# Editing a minibinder against DinB

The target was the damage-inducible protein DinB from Terriglobus.

Target sequence: MTIAEVLLCDFDSEAISTRRVLERVPDDKATWKPHEKSFALNHLAVHVASLPMFGMAILSTDVLDMATHKFPKYEFHTAEKLIEVAAGAGAELRTKLASMSDEELQAEWTLRFGEHVVTTGPKYVLYRTMFLNHLVHHRGQLTVYLRLLDVKVPGIFGPSADEPFGS

Starting binder sequence: SNFDGFSLYFLVEFFSDRLSAEAHDELMAAVERLMDAEDAEGGDEEEMEEAIEEIKEIASENPEEANEIIAEVANQ

Here is the predicted structure of the unmutated complex.
Amino acid sequence: MTIAEVLLCDFDSEAISTRRVLERVPDDKATWKPHEKSFALNHLAVHVASLPMFGMAILSTDVLDMATHKFPKYEFHTAEKLIEVAAGAGAELRTKLASMSDEELQAEWTLRFGEHVVTTGPKYVLYRTMFLNHLVHHRGQLTVYLRLLDVKVPGIFGPSADEPFGS
Amino acid sequence: SNFDGFSLYFLVEFFSDRLSAEAHDELMAAVERLMDAEDAEGGDEEEMEEAIEEIKEIASENPEEANEIIAEVANQ
Repeated sequence: MTIAEVLLCDFDSEAISTRRVLERVPDDKATWKPHEKSFALNHLAVHVASLPMFGMAILSTDVLDMATHKFPKYEFHTAEKLIEVAAGAGAELRTKLASMSDEELQAEWTLRFGEHVVTTGPKYVLYRTMFLNHLVHHRGQLTVYLRLLDVKVPGIFGPSADEPFGS
Repeated sequence: SNFDGFSLYFLVEFFSDRLSAEAHDELMAAVERLMDAEDAEGGDEEEMEEAIEEIKEIASENPEEANEIIAEVANQ
């Protein structure tokens, strides 16, 4: 089993779960926060939807310099837009990942800001730790936002009160 | 600016294991304030500037390497 095959299995599973959460985001609660110090719904949802672009940057570059790099800004308007963003970025990432050899995925990748190294390591490690784990973490936060807004929460990694036998 | 709130969010997140819990929480709150100001119709430049200065102040009070980098980013 290649490194790419393992990572694709994880990505495909998480992409399904991510879509199921994003489709539930209410269109009319963009600025709602559970607490003064928490992210607004729109910022968290856009972050979840756009994280595959960071995954793509890990796969497609040797170095990402935060001093010069800009990620595209996405404005939250609707759940449909969030799904579109996630699906588009995810499809590009999936295509790139499927094309990569074990040698490419073991190649060193560096995140820096100017002369400062933020982190460095094998692409497959940083893809998991800096992209995929962050996606799962923030998606979990988003399901709590949905519950607090009285939105039905999908069963992710098991049942929820709204989906008692999972999906 | 060369950096928006979204880019600063990523940077603070990537440095999270090199920041104190207090500095991390304060920086994330200030980044959220910046992102709110950026989302205001036409952008709220005064609020954006205030949020950026808050980020720089928090970073300058915590002279760890991660905070120095965050302060440099906010100055861009």

All structures and binding effects here are computed estimates that only experiments could confirm.

## 1. Phe10 to Met, Phe15 to Leu

In the binder's first helix, Phe10 lay against target His47, Leu51, Phe54 and Phe71, and Phe15 against Val118. The candidate was predicted to bind more tightly and became the current lead. Met10 kept Phe54 and Phe71, and Leu15 kept Val118. Flexible or smaller hydrophobic side chains may fit these surfaces more easily.

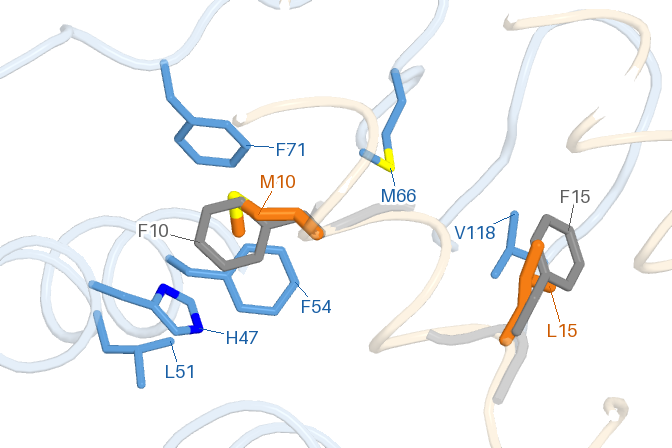
Phe10 to Met and Phe15 to Leu near Phe54, Phe71 and Val118, with old side chains gray, new ones orange and target residues blue. Only one of the repeated predictions is pictured each time, with dashes for its possible hydrogen bonds; the text follows the consensus of the predictions, so the two can differ.

## 2. Tyr9 to Leu, Leu11 to Ile, Glu13 to Asp, Phe14 to Tyr

Binder Tyr9 and Glu13 hydrogen-bonded to target His47 and His138, Leu11 touched Met66, and Phe14 met Phe54, Leu111, Met130 and His134. By the model, binding became far less likely. No reliable pose emerged; the shorter Asp13 may have fallen short of the histidines.

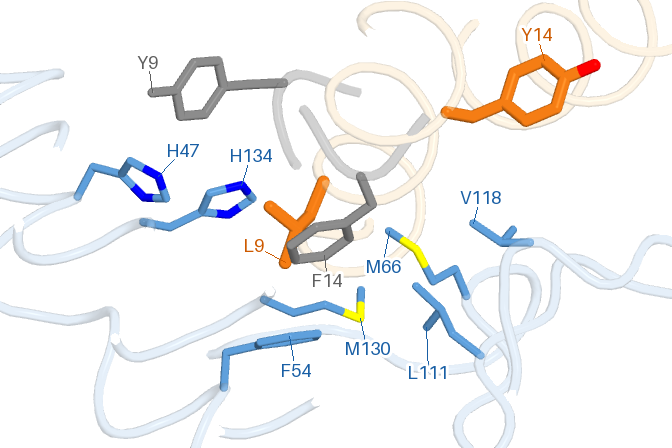
Phe14 to Tyr and Tyr9 to Leu, overlaid on the earlier pose near target His47, Phe54 and Met130.

## 3. Asn2 to Asp, Leu11 to Phe, Met35 to Gln, Asp36 to Asn

Binder Asn2 made a backbone hydrogen bond with target Lys70, Leu11 touched Met66, Met35 touched His43, and Asp36 formed a salt bridge with Lys33. Predicted binding was weaker. In a different pose, Phe11 added target Phe113 and Gln35 kept His43, while Asp2 and Asn36 had no lasting partners. The cause was not isolated.

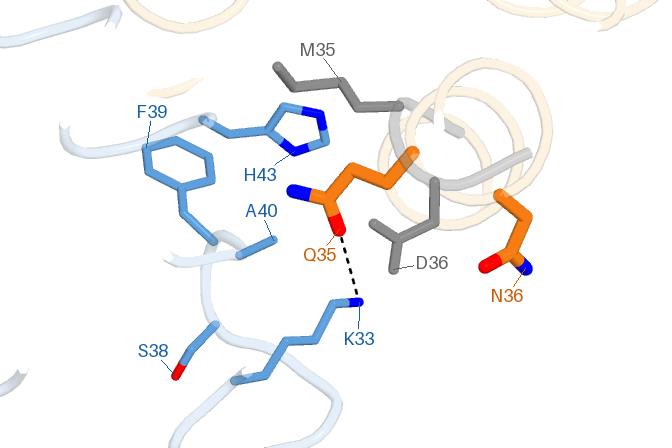
Met35 to Gln and Asp36 to Asn near target Lys33 and His43.

## 4. Tyr9 to Lys, Asp36 to Tyr

Binder Tyr9 rested on target Phe39 and His47 besides making its hydrogen bonds, and Asp36 paired with Lys33. Predicted binding hardly changed. Lys9 retained Phe39 and His47 but lost His138, and Tyr36 only grazed the target. A new hydrogen bond from binder Glu13 to target His134 may have offset the losses.

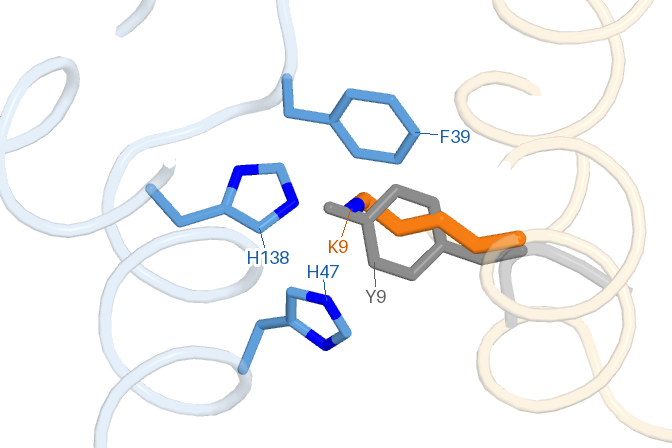
Tyr9 to Lys beside target Phe39, His47 and His138.

## 5. Leu11 to Phe, Glu13 to Met

Binder Leu11 touched target Met66, and Glu13 lay among His47, His134 and His138. This candidate was less likely to bind, by the model, and could not be placed reliably. Methionine cannot replace a carboxylate's hydrogen bonds, a plausible cause, although Phe11 may have contributed.

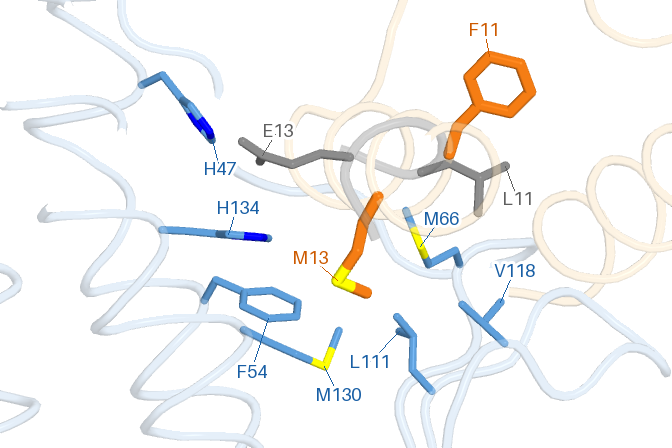
Glu13 to Met and Leu11 to Phe, overlaid on the earlier pose near target His47, Met66 and His134.

## 6. Met28 to Glu

Met28, in the binder's second helix, leaned on target Phe39. The edit left predicted binding about the same. Glu28 made no persistent contact, suggesting that the original one contributed little.

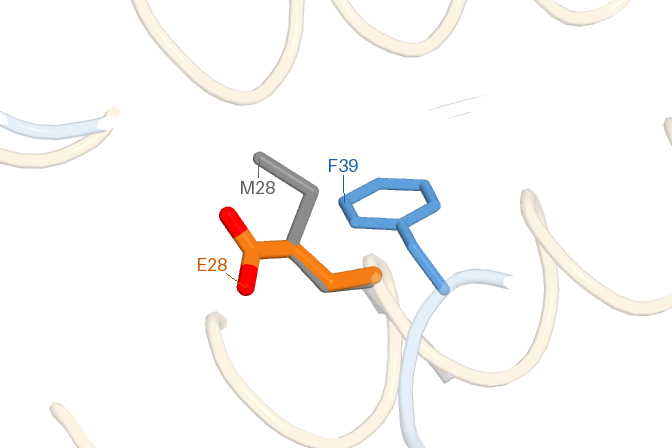
Met28 to Glu near target Phe39.

## 7. Asn2 to Ser

Asn2, in the binder's opening loop, made a backbone hydrogen bond with target Lys70. The model found binding about equally likely. Ser2 lost that bond, which thus appeared dispensable.

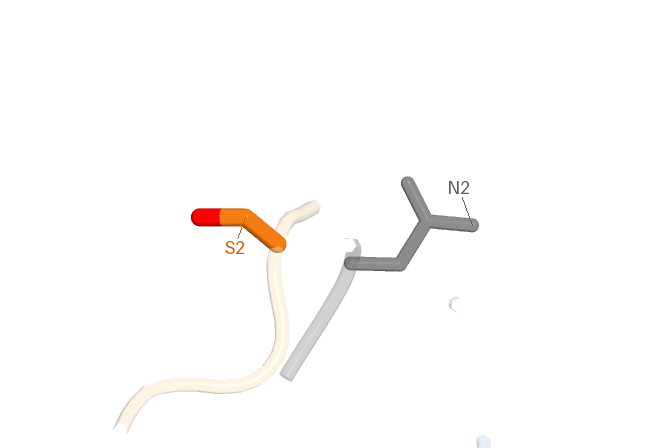
Asn2 to Ser, with no target residue close enough to draw.

## 8. Tyr9 to Phe, Leu11 to Gln, Phe14 to Leu, Leu15 to Phe

These first-helix residues touched target sites including His47, Met66, Phe54 and Val118, respectively. The candidate was predicted to bind far more weakly and had no dependable pose. Polar Gln11 may have suited Met66 poorly, and Phe15 reversed a retained edit, but neither was tested alone.

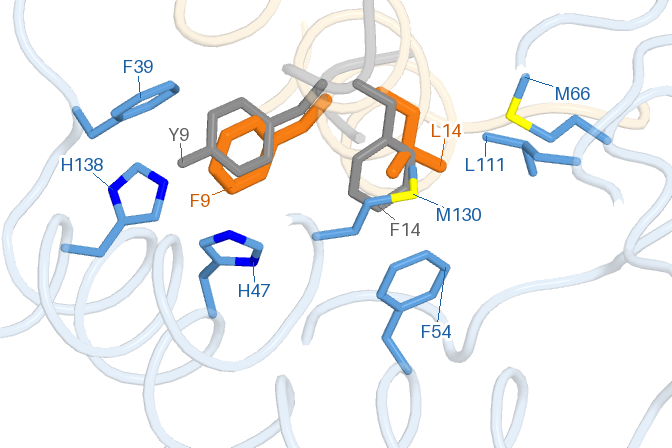
Phe14 to Leu and Tyr9 to Phe near target Phe39, His47 and Phe54.

## 9. Tyr9 to His

Binder Tyr9 touched target Phe39 and hydrogen-bonded to His47 and His138. Predicted binding stayed level. His9 lay against Phe39 and His47 without either bond, while binder Glu13 gained one to target His134. The tyrosine's bonds seemed replaceable.

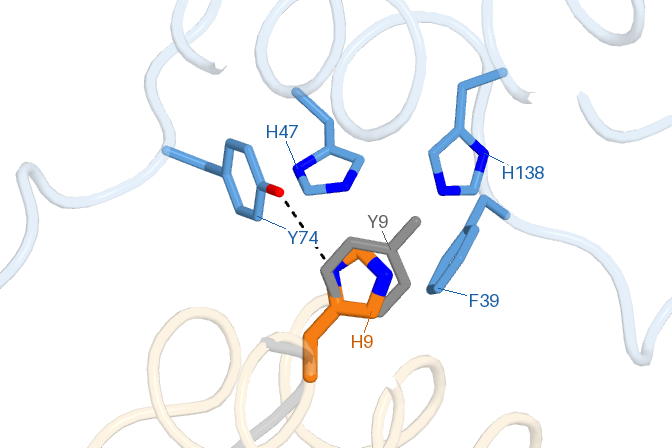
Tyr9 to His beside target Phe39, His47 and His138.

## 10. Tyr9 to Met

The current lead still had Tyr9 against target Phe39, His47 and His138. This candidate was predicted to bind far more tightly and took over as lead. Met9 kept Phe39 and His47. Binder Glu13 gained a bond to target His134 and binder Met35 reached target Phe39, but both also happened in candidate 4, so contacts alone did not explain the gain. A flexible, uncharged chain may fit this site best.

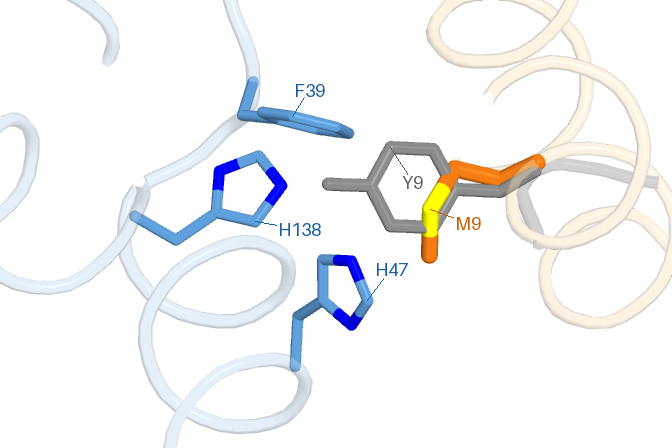
Tyr9 to Met beside target Phe39, His47 and His138.

## 11. Phe6 to Gln, Met9 to Leu, Leu11 to Ile, Leu15 to Ile

Binder Phe6 touched target His47, Met9 touched Phe39 and His47, Leu11 met Met66, and Leu15 met Val118. The model predicted weaker binding. Leu9 and Ile11 kept their partners, but Gln6 disengaged, Ile15 only brushed Val118, and binder Phe3 left target Met66 and Phe113. Poorer hydrophobic packing was a likely cause.

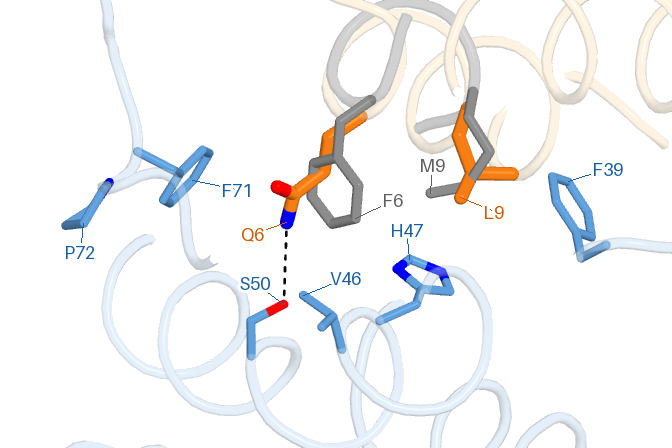
Phe6 to Gln and Met9 to Leu near target Phe39 and His47.

## 12. Phe6 to Tyr, His24 to Leu, Asp36 to Ser, Glu72 to Asp

Binder Phe6 touched target His47, His24 had no regular partner, Asp36 paired with Lys33, and Glu72 met Phe113 and His116. Binding was about as likely as before, by the model. Tyr6 added a hydrogen bond to His47, Ser36 lost the salt bridge, and Asp72 kept only His116. Gains and losses may have cancelled.

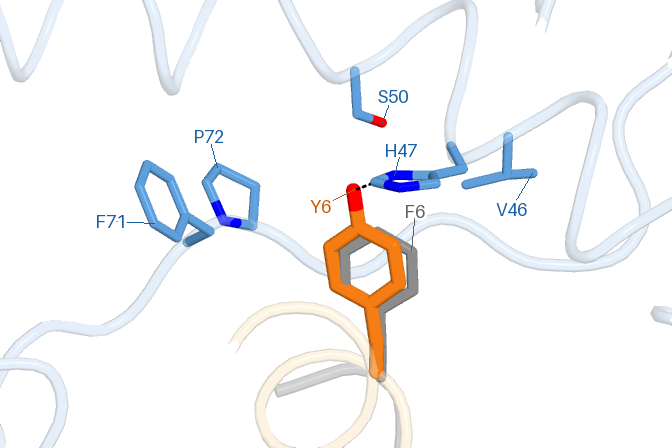
Phe6 to Tyr near target His47 and Phe71.

## 13. Phe6 to Tyr, Glu32 to Asp, Asp36 to Ser, Val73 to Ala

Binder Phe6 touched target His47, Glu32 engaged Lys33, Ser38 through Ala40 and His43, Asp36 paired with Lys33, and Val73 touched Phe113. Tighter binding was predicted, making this the current lead. Tyr6 hydrogen-bonded to His47 and reached Phe71. Asp32 preserved the salt bridge and hydrogen bonds, Ser36 only grazed His43, and Ala73 kept Phe113. Since candidate 12 shared Tyr6 and Ser36, the shorter Asp32 or Ala73 may have helped.

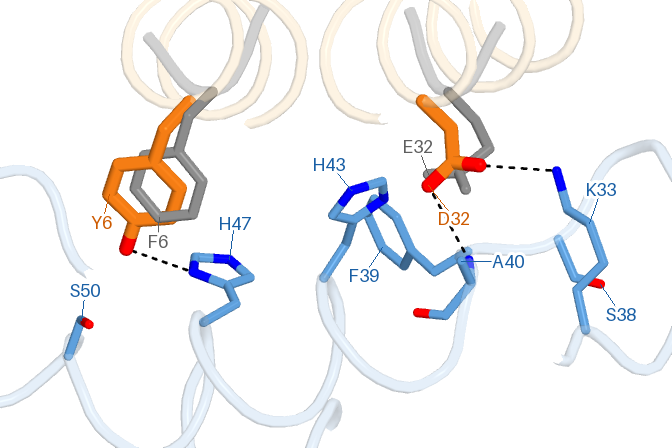
Glu32 to Asp and Phe6 to Tyr near target Lys33, His43 and His47.

## 14. Glu38 to Val, Gln76 to Asn

Binder Glu38 lightly touched target Lys73, and terminal Gln76 brushed Ala67 and Phe113. The candidate was predicted to bind far more weakly. The pose shifted, pulling binder Phe3 from target Met66 and Phe113, and binder Met35 from target Phe39. The edited residues' faint contacts did not explain this, although valine's low helix propensity may have mattered.

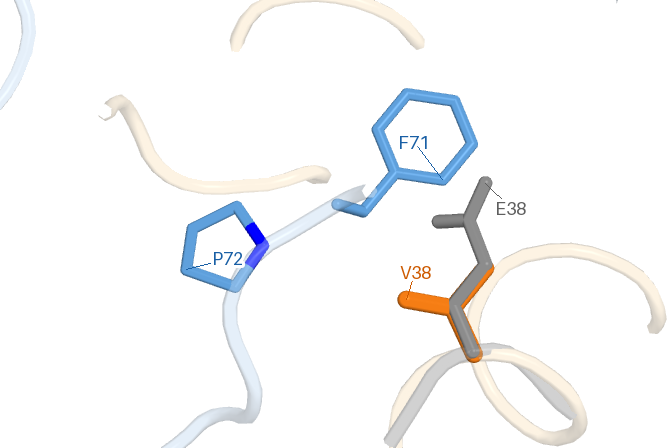
Glu38 to Val near target Phe71 and Pro72, with the old binder overlaid on the new pose.

## 15. Asn2 to Asp, Leu11 to Ile, Met35 to Val, Ile69 to Leu

Binder Asn2 bonded to target Lys70, Leu11 touched Met66 and Phe113, Met35 touched Phe39 and His43, and Ile69 touched Phe113 and His116. Binding became much less likely, by the model, and the pose was uncertain. Beta-branched Ile11 and Val35 may have strained their helices or fitted poorly.

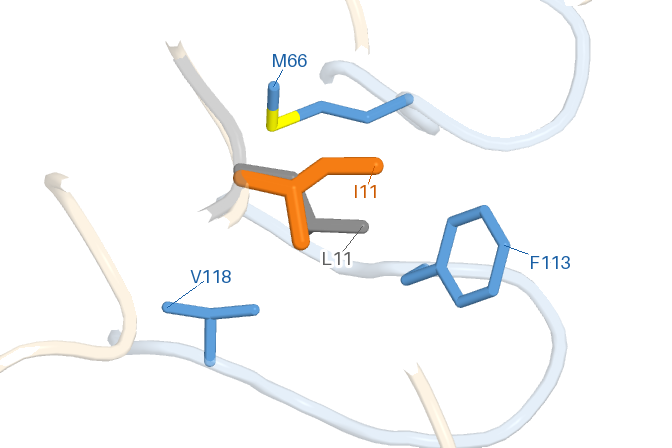
Leu11 to Ile near target Met66, Phe113 and Val118.

## 16. Ile69 to Thr, Glu72 to Asp

In the binder's fourth helix, Ile69 lay against target Phe113 and His116, and Glu72 hydrogen-bonded to His116. Predicted binding fell sharply, with no reliable pose. Asp72 had been tolerated in candidate 12, so the smaller, polar Thr69 was the likelier cause.

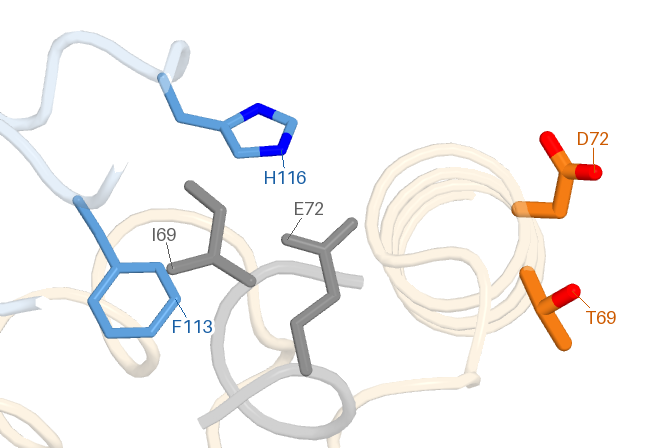
Ile69 to Thr and Glu72 to Asp, overlaid on the earlier pose beside target Phe113 and His116.

## 17. Phe14 to Ala, Leu27 to Tyr, Glu64 to Gly, Ala71 to Leu

Binder Phe14 touched target Phe54, Leu111, Met130 and His134, while the other three had no consistent target partner. The candidate was predicted to bind more tightly and became the current lead. Ala14 only skimmed the target, and the others stayed clear. Contacts did not explain the gain; reduced crowding or changes within the binder were possibilities.

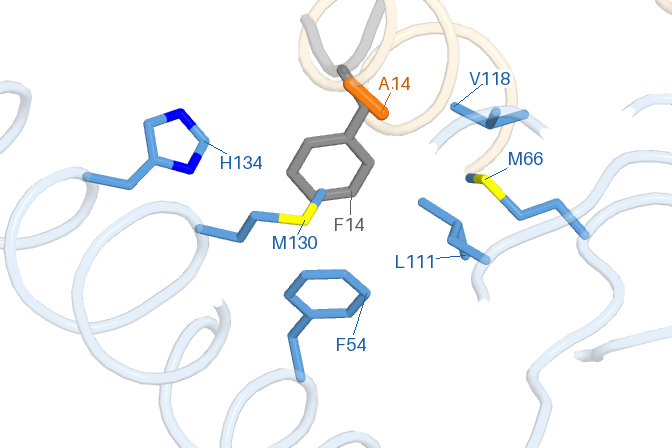
Phe14 to Ala near target Phe54, Leu111, Met130 and His134.

## The final design and what DinB favors

Candidate 17 was best overall and also carried the edits of candidates 1, 10 and 13. It had a confidently modelled interface and was predicted to bind far more tightly than the starting binder.

Final binder sequence: SNFDGYSLMMLVEALSDRLSAEAHDEYMAAVDRLMSAEDAEGGDEEEMEEAIEEIKEIASENPGEANEIILEAANQ

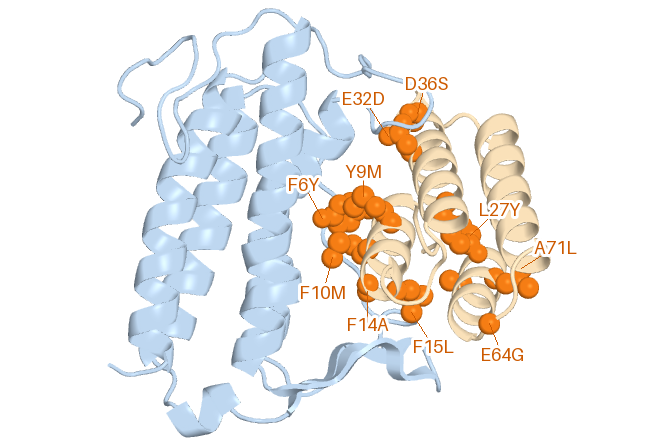
The final complex, with the target pale blue, the binder pale orange and side chains differing from the start as orange spheres.

The predictions favored hydrophobic side chains along the binder's first helix: Met9 against target Phe39 and His47, which was the only isolated gain, Met10 against Phe54 and Phe71, Leu11 against Met66 and Phe113, and Leu15 against Val118. Binder Met35 and Ile69 extended this coverage over target Phe39 and Phe113, respectively. Position 14 did not need a large ring.

The favored polar contacts joined binder Glu13 to target His47, His134 and His138, binder Tyr6 to target His47, and binder Asp32 to target Lys33, His43 and the Ala40 backbone. The contacts of binder Asn2, Met28 and Asp36 appeared expendable.

The predictions argued against replacing binder Leu11 or Glu13, making position 69 polar, or pairing Val38 with Asn76, although each of these warnings came from combined edits.